The starting design was a nanobody modelled against a RICIN domain-containing protein from Thermomonosporaceae. Every pose, contact and verdict on binding here came from structure prediction, and none was measured.

Target: MPDHTNAIPTGKVLIVHKVINAYLMPDGISDAETSDNDELQTYWVDPWPNNASVYWVFEPARDRPGAYYIRSQPNQRYLGIRGDVAKADAVVTLRMNENNAGLWEPVPIPGLPDNPNHPVVRALRLRGTNFAMATGGNLPNRDAEIHLDRAWDGEFNFYHAFLLIPEASVVTRP

Starting nanobody: DVQLQESGGGLVQAGGSLRLSCAASGSILRFAEVGWWRQAPGKEREFVARIIANVIITLADSVKGRFTISIDSAENTLALQMNRLKPEDTAVYYCFAEGLNGYWGQGTQVTVSS

In silico complex, binder last:
Amino acid sequence: MPDHTNAIPTGKVLIVHKVINAYLMPDGISDAETSDNDELQTYWVDPWPNNASVYWVFEPARDRPGAYYIRSQPNQRYLGIRGDVAKADAVVTLRMNENNAGLWEPVPIPGLPDNPNHPVVRALRLRGTNFAMATGGNLPNRDAEIHLDRAWDGEFNFYHAFLLIPEASVVTRP
Amino acid sequence: DVQLQESGGGLVQAGGSLRLSCAASGSILRFAEVGWWRQAPGKEREFVARIIANVIITLADSVKGRFTISIDSAENTLALQMNRLKPEDTAVYYCFAEGLNGYWGQGTQVTVSS
């Protein structure tokens, strides 16, 4: 369905898990030096205003329509998979190089249709697989790493549901 | 499992103000969407105001400029400040919160008399 109201925001976005109301946050913000570790962590953090460290950019992949690199804004690293093996509970990590980055496809979730008065909600599927970023269980540990989970009965669901919130839509303060 | 309880409703003259509060049994900040809906007699429940991910505020056109929605994290409540009330605002007001599931409060009556 070609509809530009389904377009992924161009620019800085917050990536927020809809079920647990937690922001995806890249590791490495507190360190002054660039690490050459190719598998930095990501975290769930509580929503908190004025935290510029939690922004991401969806960078279109040149030769792969509908797929994006997802880049951390504090350190310009790419969301990818620890060990480069897509499987249940595979850990989503930050990778230094595009060659090791995941290619992510934002796909609609059945039962969560687009609404012009609401940020888009998407599963972030790893291209070529039936796995997407997910929260684990009903009450995920906010200090735990983000991981992949399989589509359930061929469809993504609430556990894979991410709000993609443009920076321009954020009401700064209080 | 999650319980929401509204308070602050009542009878008020047109042009007056009321402040509604909604208390949650868990942390209100854990819900990606919280808000207020209302239902007048004989009508369907309609959207009033919402907060998404603690950072996006949306209000129905009919209440923009008159109503303000906020979270009071210290008191763990969702609030709706209603100013310049009109008889058309008369309704039962419901608190709504959504995480894994959507939860509704029992409602509080607001009556605006001329």

Numbering runs sequentially along each chain, without an antibody scheme. In CDR1, the backbones of Leu29 and Phe31 hydrogen-bonded to target Asn21, and Ala32 lay against target Lys18 and Asn21. CDR2, from Ile52 to Ile56, covered a largely nonpolar surface that included target Val16, Pro119, Ile165 and Val170. In CDR3, Glu98 formed a salt bridge with target Lys18, and Leu100 rested on target Val19 and Phe158.

The first variant was I52H + V55I, in CDR2. Ile52 had touched target His118 and Pro119, while Val55 lay against target Val170 and shared a backbone hydrogen bond with Val171. This was a far poorer predicted binder than the start, and it could not be placed reliably on the target. A polar ring at 52 or extra bulk at 55 may have spoiled the fit.

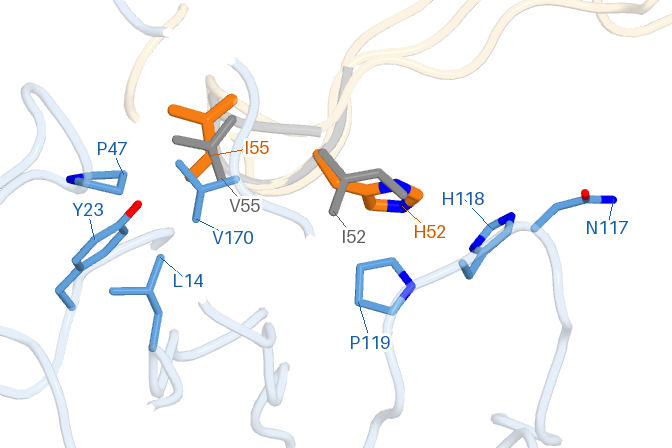
I52H + V55I near target His118, Pro119 and Val170, with old side chains gray, new ones orange and target residues blue. In every panel, a dashed line is a polar contact in that particular model; the discussion ignores those that don't recur across predictions.

I56M replaced a CDR2 side chain that met target Pro119, Ile165 and Ser169. The predicted effect was positive, and this became the running best. Met56 kept the same partners, while binder Glu33 gained contact with target His118 and binder Ile52 with target Leu163. A flexible, unbranched side chain probably let the loop settle more closely.

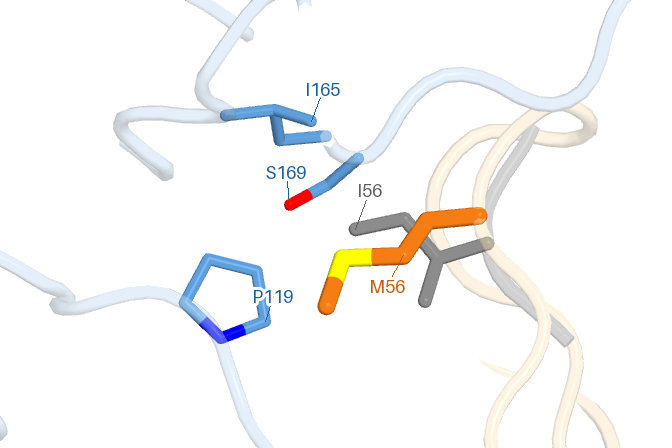
I56M beside target Pro119, Ile165 and Ser169.

F31M + A32F altered CDR1, where Phe31 bonded to target Asn21 through its backbone and Ala32 touched target Lys18 and Asn21. The pair was expected to hurt. Met31 kept the bond, and Phe32 met target Lys18, His118 and Leu163 but left Asn21. Binder Glu33 lost its salt bridge to Lys18 and its contact with His118, and Ile52 lost Leu163. The large ring may have crowded its neighbours, though it was not tested alone.

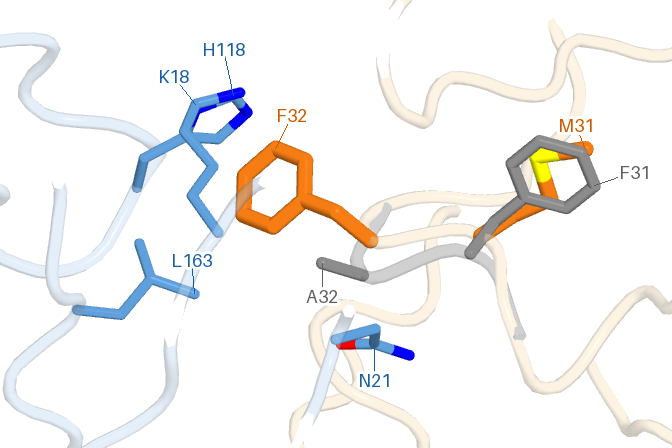
F31M + A32F among target Lys18, Asn21, His118 and Leu163.

A53M lengthened a CDR2 residue that sat against target Val16 and made a backbone hydrogen bond to target Tyr23. The predicted effect was strongly negative. No dependable pose emerged, which suggests there was no room for a long side chain.

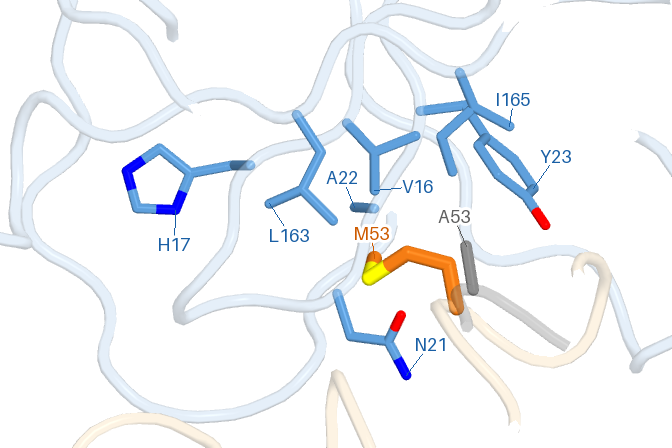
A53M near target Val16, Tyr23 and Leu163.

A53V made a smaller addition at the same alanine, beside target Val16 and Tyr23. The variant was a poorer predicted binder than the running best. Val53 touched target Val16 and Ile165, but the Tyr23 bond disappeared, as did the contact of binder Ile52 with target Leu163. Even two extra methyl groups seemed too much here.

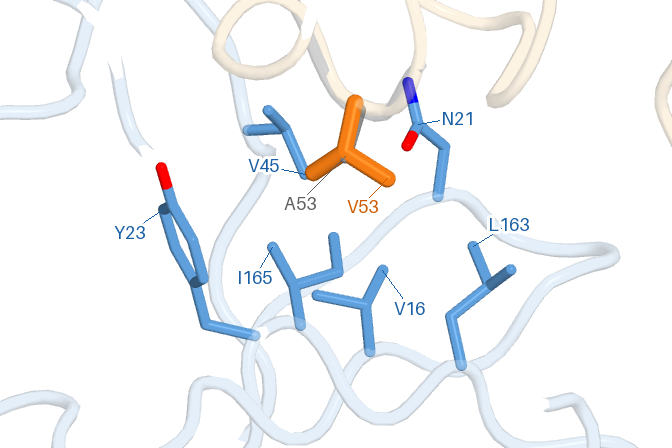
A53V near target Val16, Tyr23 and Ile165.

In I52A + E98Q, the old isoleucine had touched target His118, Pro119 and Leu163, and the glutamate had paired with target Lys18. These replacements were expected to hurt. Ala52 retained only Pro119 and Gln98 merely grazed Lys18, although binder framework residue Phe47 reached target Asn117. Lost nonpolar contact, lost charge or both could account for the result.

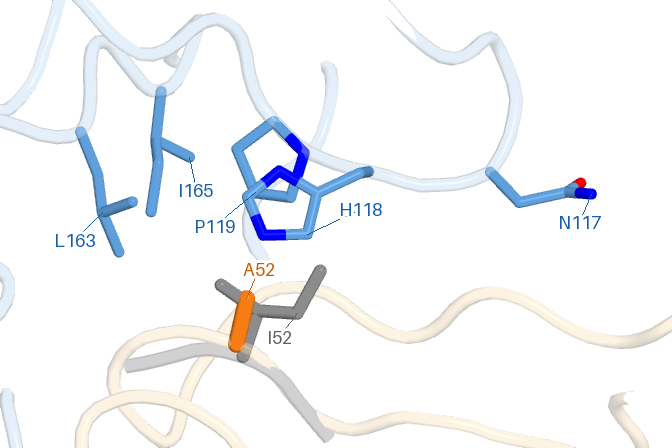
I52A beside target His118, Pro119 and Leu163.

A32V + R50N changed the alanine next to target Lys18 and Asn21, along with a CDR2 arginine lying against target His118. This was a better predicted binder and became the running best. Val32 added target Leu163 to its contacts, Asn50 hydrogen-bonded to the backbone of target Asn117, and binder Phe47 also met Asn117. Binder Glu33 gave up its interactions with Lys18 and His118. A modest nonpolar filling and a new hydrogen bond plausibly outweighed that loss, but their shares could not be separated.

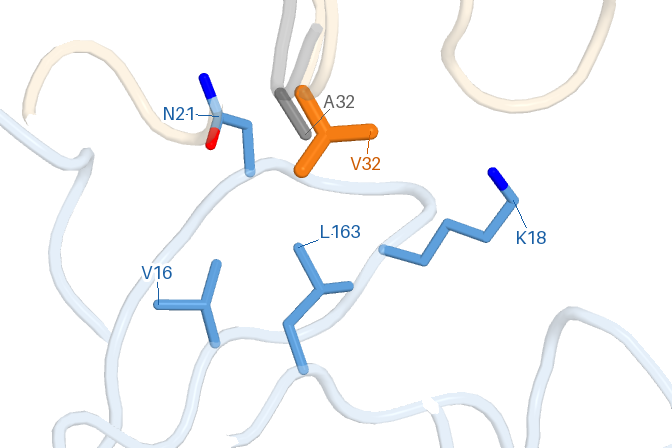
A32V among target Lys18, Asn21 and Leu163.

L100T put a smaller, polar residue in place of the CDR3 leucine on target Val19 and Phe158. The predicted effect was neutral, and the running best stood. Thr100 kept only Phe158, while the backbone of binder Gly99 gained a hydrogen bond to target Lys18, perhaps offsetting the loss.

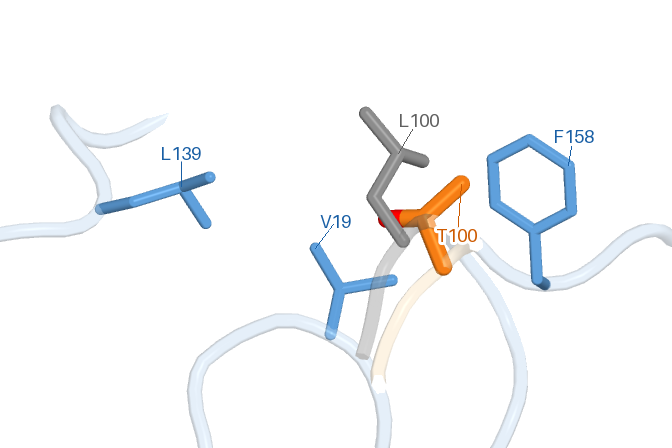
L100T near target Val19 and Phe158.

R30V removed a CDR1 arginine that touched target Trp44 and Pro140 and hydrogen-bonded to the Pro140 backbone. Predicted binding was about unchanged, so the arginine stayed. Val30 only brushed target Val19 and Asn21, implying that the old contacts had contributed little.

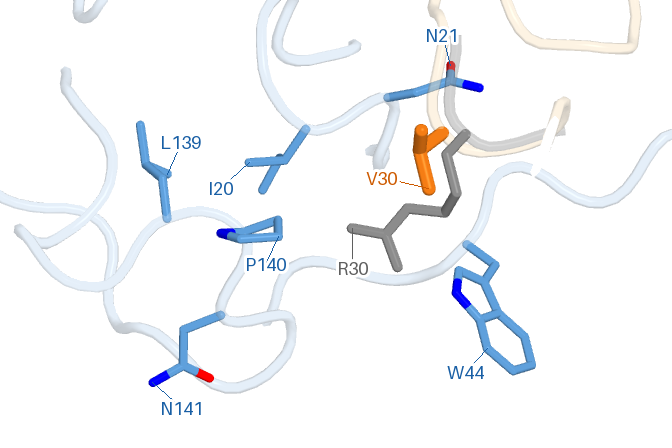
R30V near target Asn21, Trp44 and Pro140.

L100D introduced a charge where leucine met target Val19 and Phe158. It was expected neither to help nor to hurt, and was not kept. Asp100 touched both residues, and its tolerance suggests that the position was partly exposed to water.

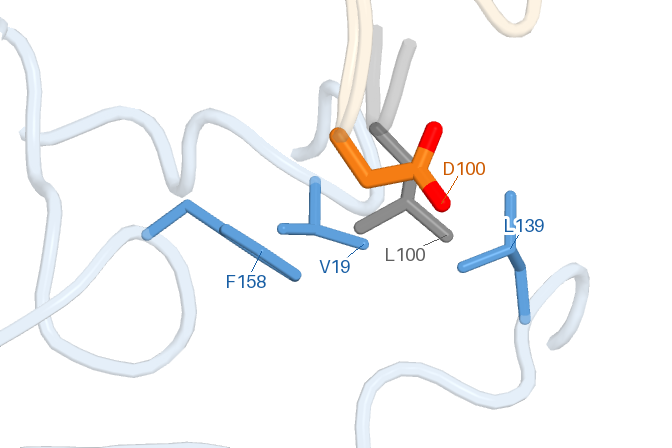
L100D near target Val19 and Phe158.

I52L moved the branch point of the side chain resting on target His118 and Pro119. The result was a poorer predicted binder. Leu52 kept both partners, yet binder Phe47, Asn50 and Thr58 all lost their hold on target Asn117. Isoleucine's shape apparently helped align the neighbouring surface.

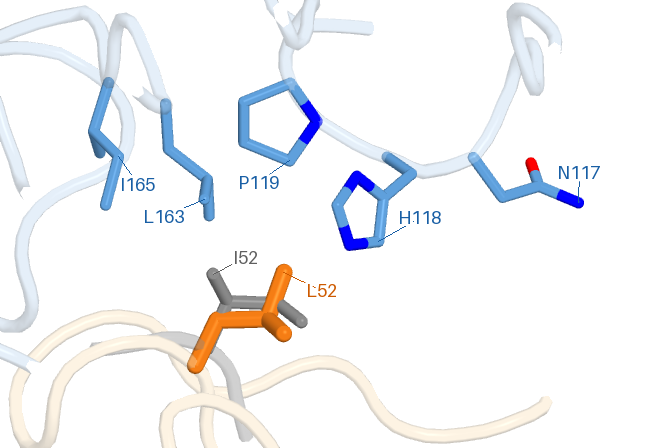
I52L beside target Asn117, His118 and Pro119.

V32A + M56L changed two earlier replacements: Val32, against target Lys18, Asn21 and Leu163, and Met56, against target Pro119, Ile165 and Ser169. The predicted effect was negative. Ala32 lost Leu163 and Leu56 kept methionine's partners, while binder Ala53 regained its bond to target Tyr23 and binder Asn54 met target Pro47. The vacated space at 32 or the branching at 56 may have been responsible.

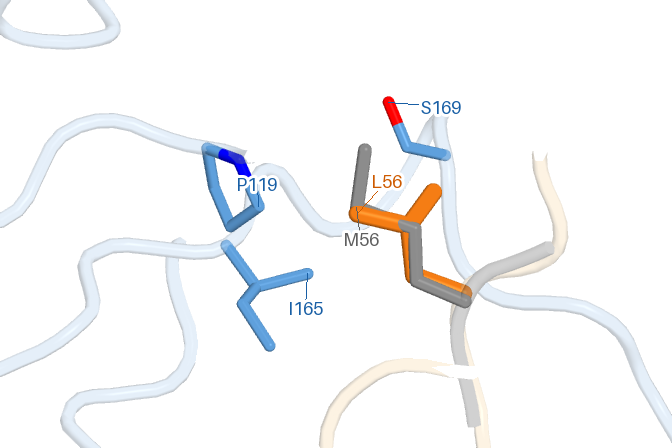
M56L beside target Pro119, Ile165 and Ser169.

R30S shortened the arginine that reached target Trp44 and Pro140. The variant was about as good a predicted binder as the running best, which it did not displace. Ser30 made only faint contact with target Val19, Ile20, Asn21 and Arg142, again suggesting a dispensable side chain.

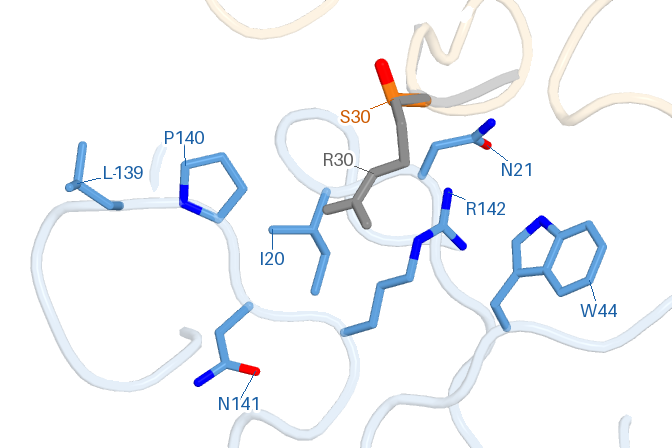
R30S near target Asn21, Trp44, Pro140 and Arg142.

E98D trimmed one carbon from the CDR3 acid paired with target Lys18. It was expected to help and became the running best. Asp98 kept the salt bridge, and the backbone of binder Gly99 also bonded to Lys18. The shorter acid may have drawn the loop closer. That same backbone bond had brought no net gain with L100T, so it may not be the whole explanation.

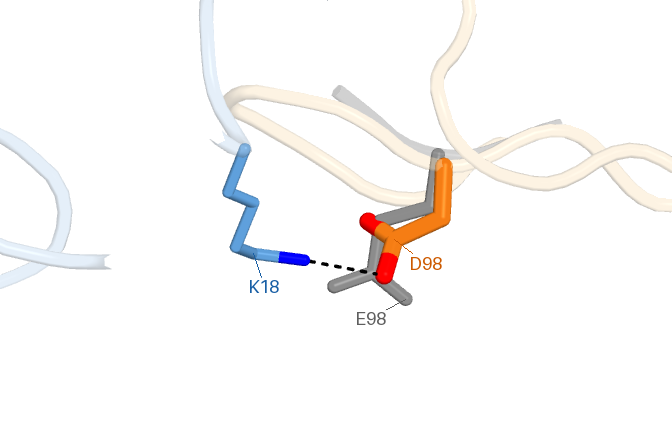
E98D beside target Lys18.

R30W + L100F placed aromatic rings where Arg30 touched target Pro140 and Leu100 touched target Val19, Phe158 and now Tyr159. The predicted effect was negligible, and neither was carried forward. Trp30 stayed on Pro140, and Phe100 added target Asn138 to leucine's partners. Extra bulk seemed to earn little at these tolerant positions.

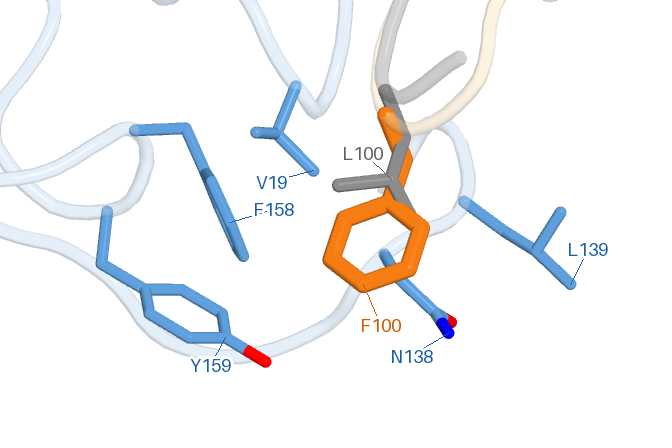
L100F among target Val19, Asn138, Phe158 and Tyr159.

N50D + L100M replaced the asparagine bonded to the backbone of target Asn117 and the leucine on target Val19, Phe158 and Tyr159. This made a poorer predicted binder. Asp50 bonded to target His118 instead, and Met100 kept only Val19. Binder Phe47 and Thr58 left Asn117, and Gly99 lost its bond to target Lys18. Since position 100 had accepted varied residues, Asp50 was the likelier cause, though this was not isolated.

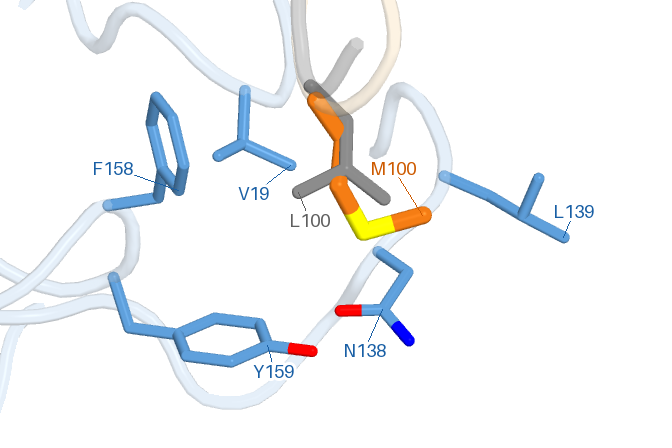
L100M near target Val19, Phe158 and Tyr159.

The best design overall carried A32V + R50N + I56M + E98D. It was a far better predicted binder than the start, with a confidently modelled interface.

Final nanobody: DVQLQESGGGLVQAGGSLRLSCAASGSILRFVEVGWWRQAPGKEREFVANIIANVMITLADSVKGRFTISIDSAENTLALQMNRLKPEDTAVYYCFADGLNGYWGQGTQVTVSS

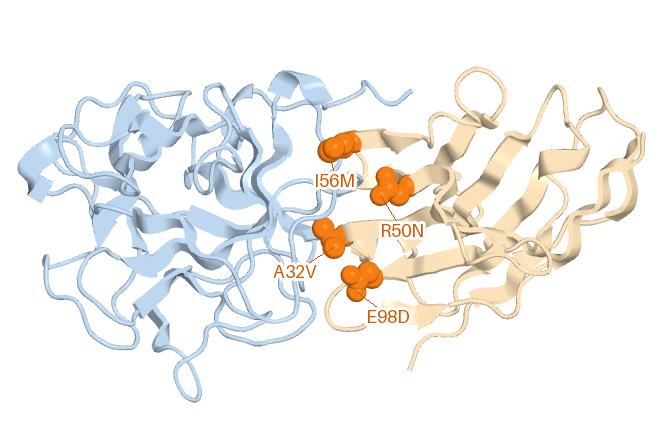
The final complex, with the target pale blue, the binder pale orange and side chains that differ from the start as orange spheres.

For this target, the predictions favor a closely fitted, nonpolar CDR2: isoleucine at 52 against target His118 and Pro119, a small alanine at 53 against Val16, and flexible methionine at 56 against Pro119, Ile165 and Ser169. They also favor a short acid at 98 for target Lys18 and, as a pair, valine at 32 reaching target Leu163 with neutral asparagine at 50 bonding to the Asn117 backbone. Backbone hydrogen bonds from binder positions 29 and 31 to target Asn21, and from 55 to target Val171, persisted from start to finish. Binder positions 30 and 100 accepted varied side chains without predicted gain. The changes to avoid are enlarging 53 or reshaping 52 and, on the weaker evidence of paired replacements, placing an aromatic ring at 32, an acid at 50 or a neutral residue at 98.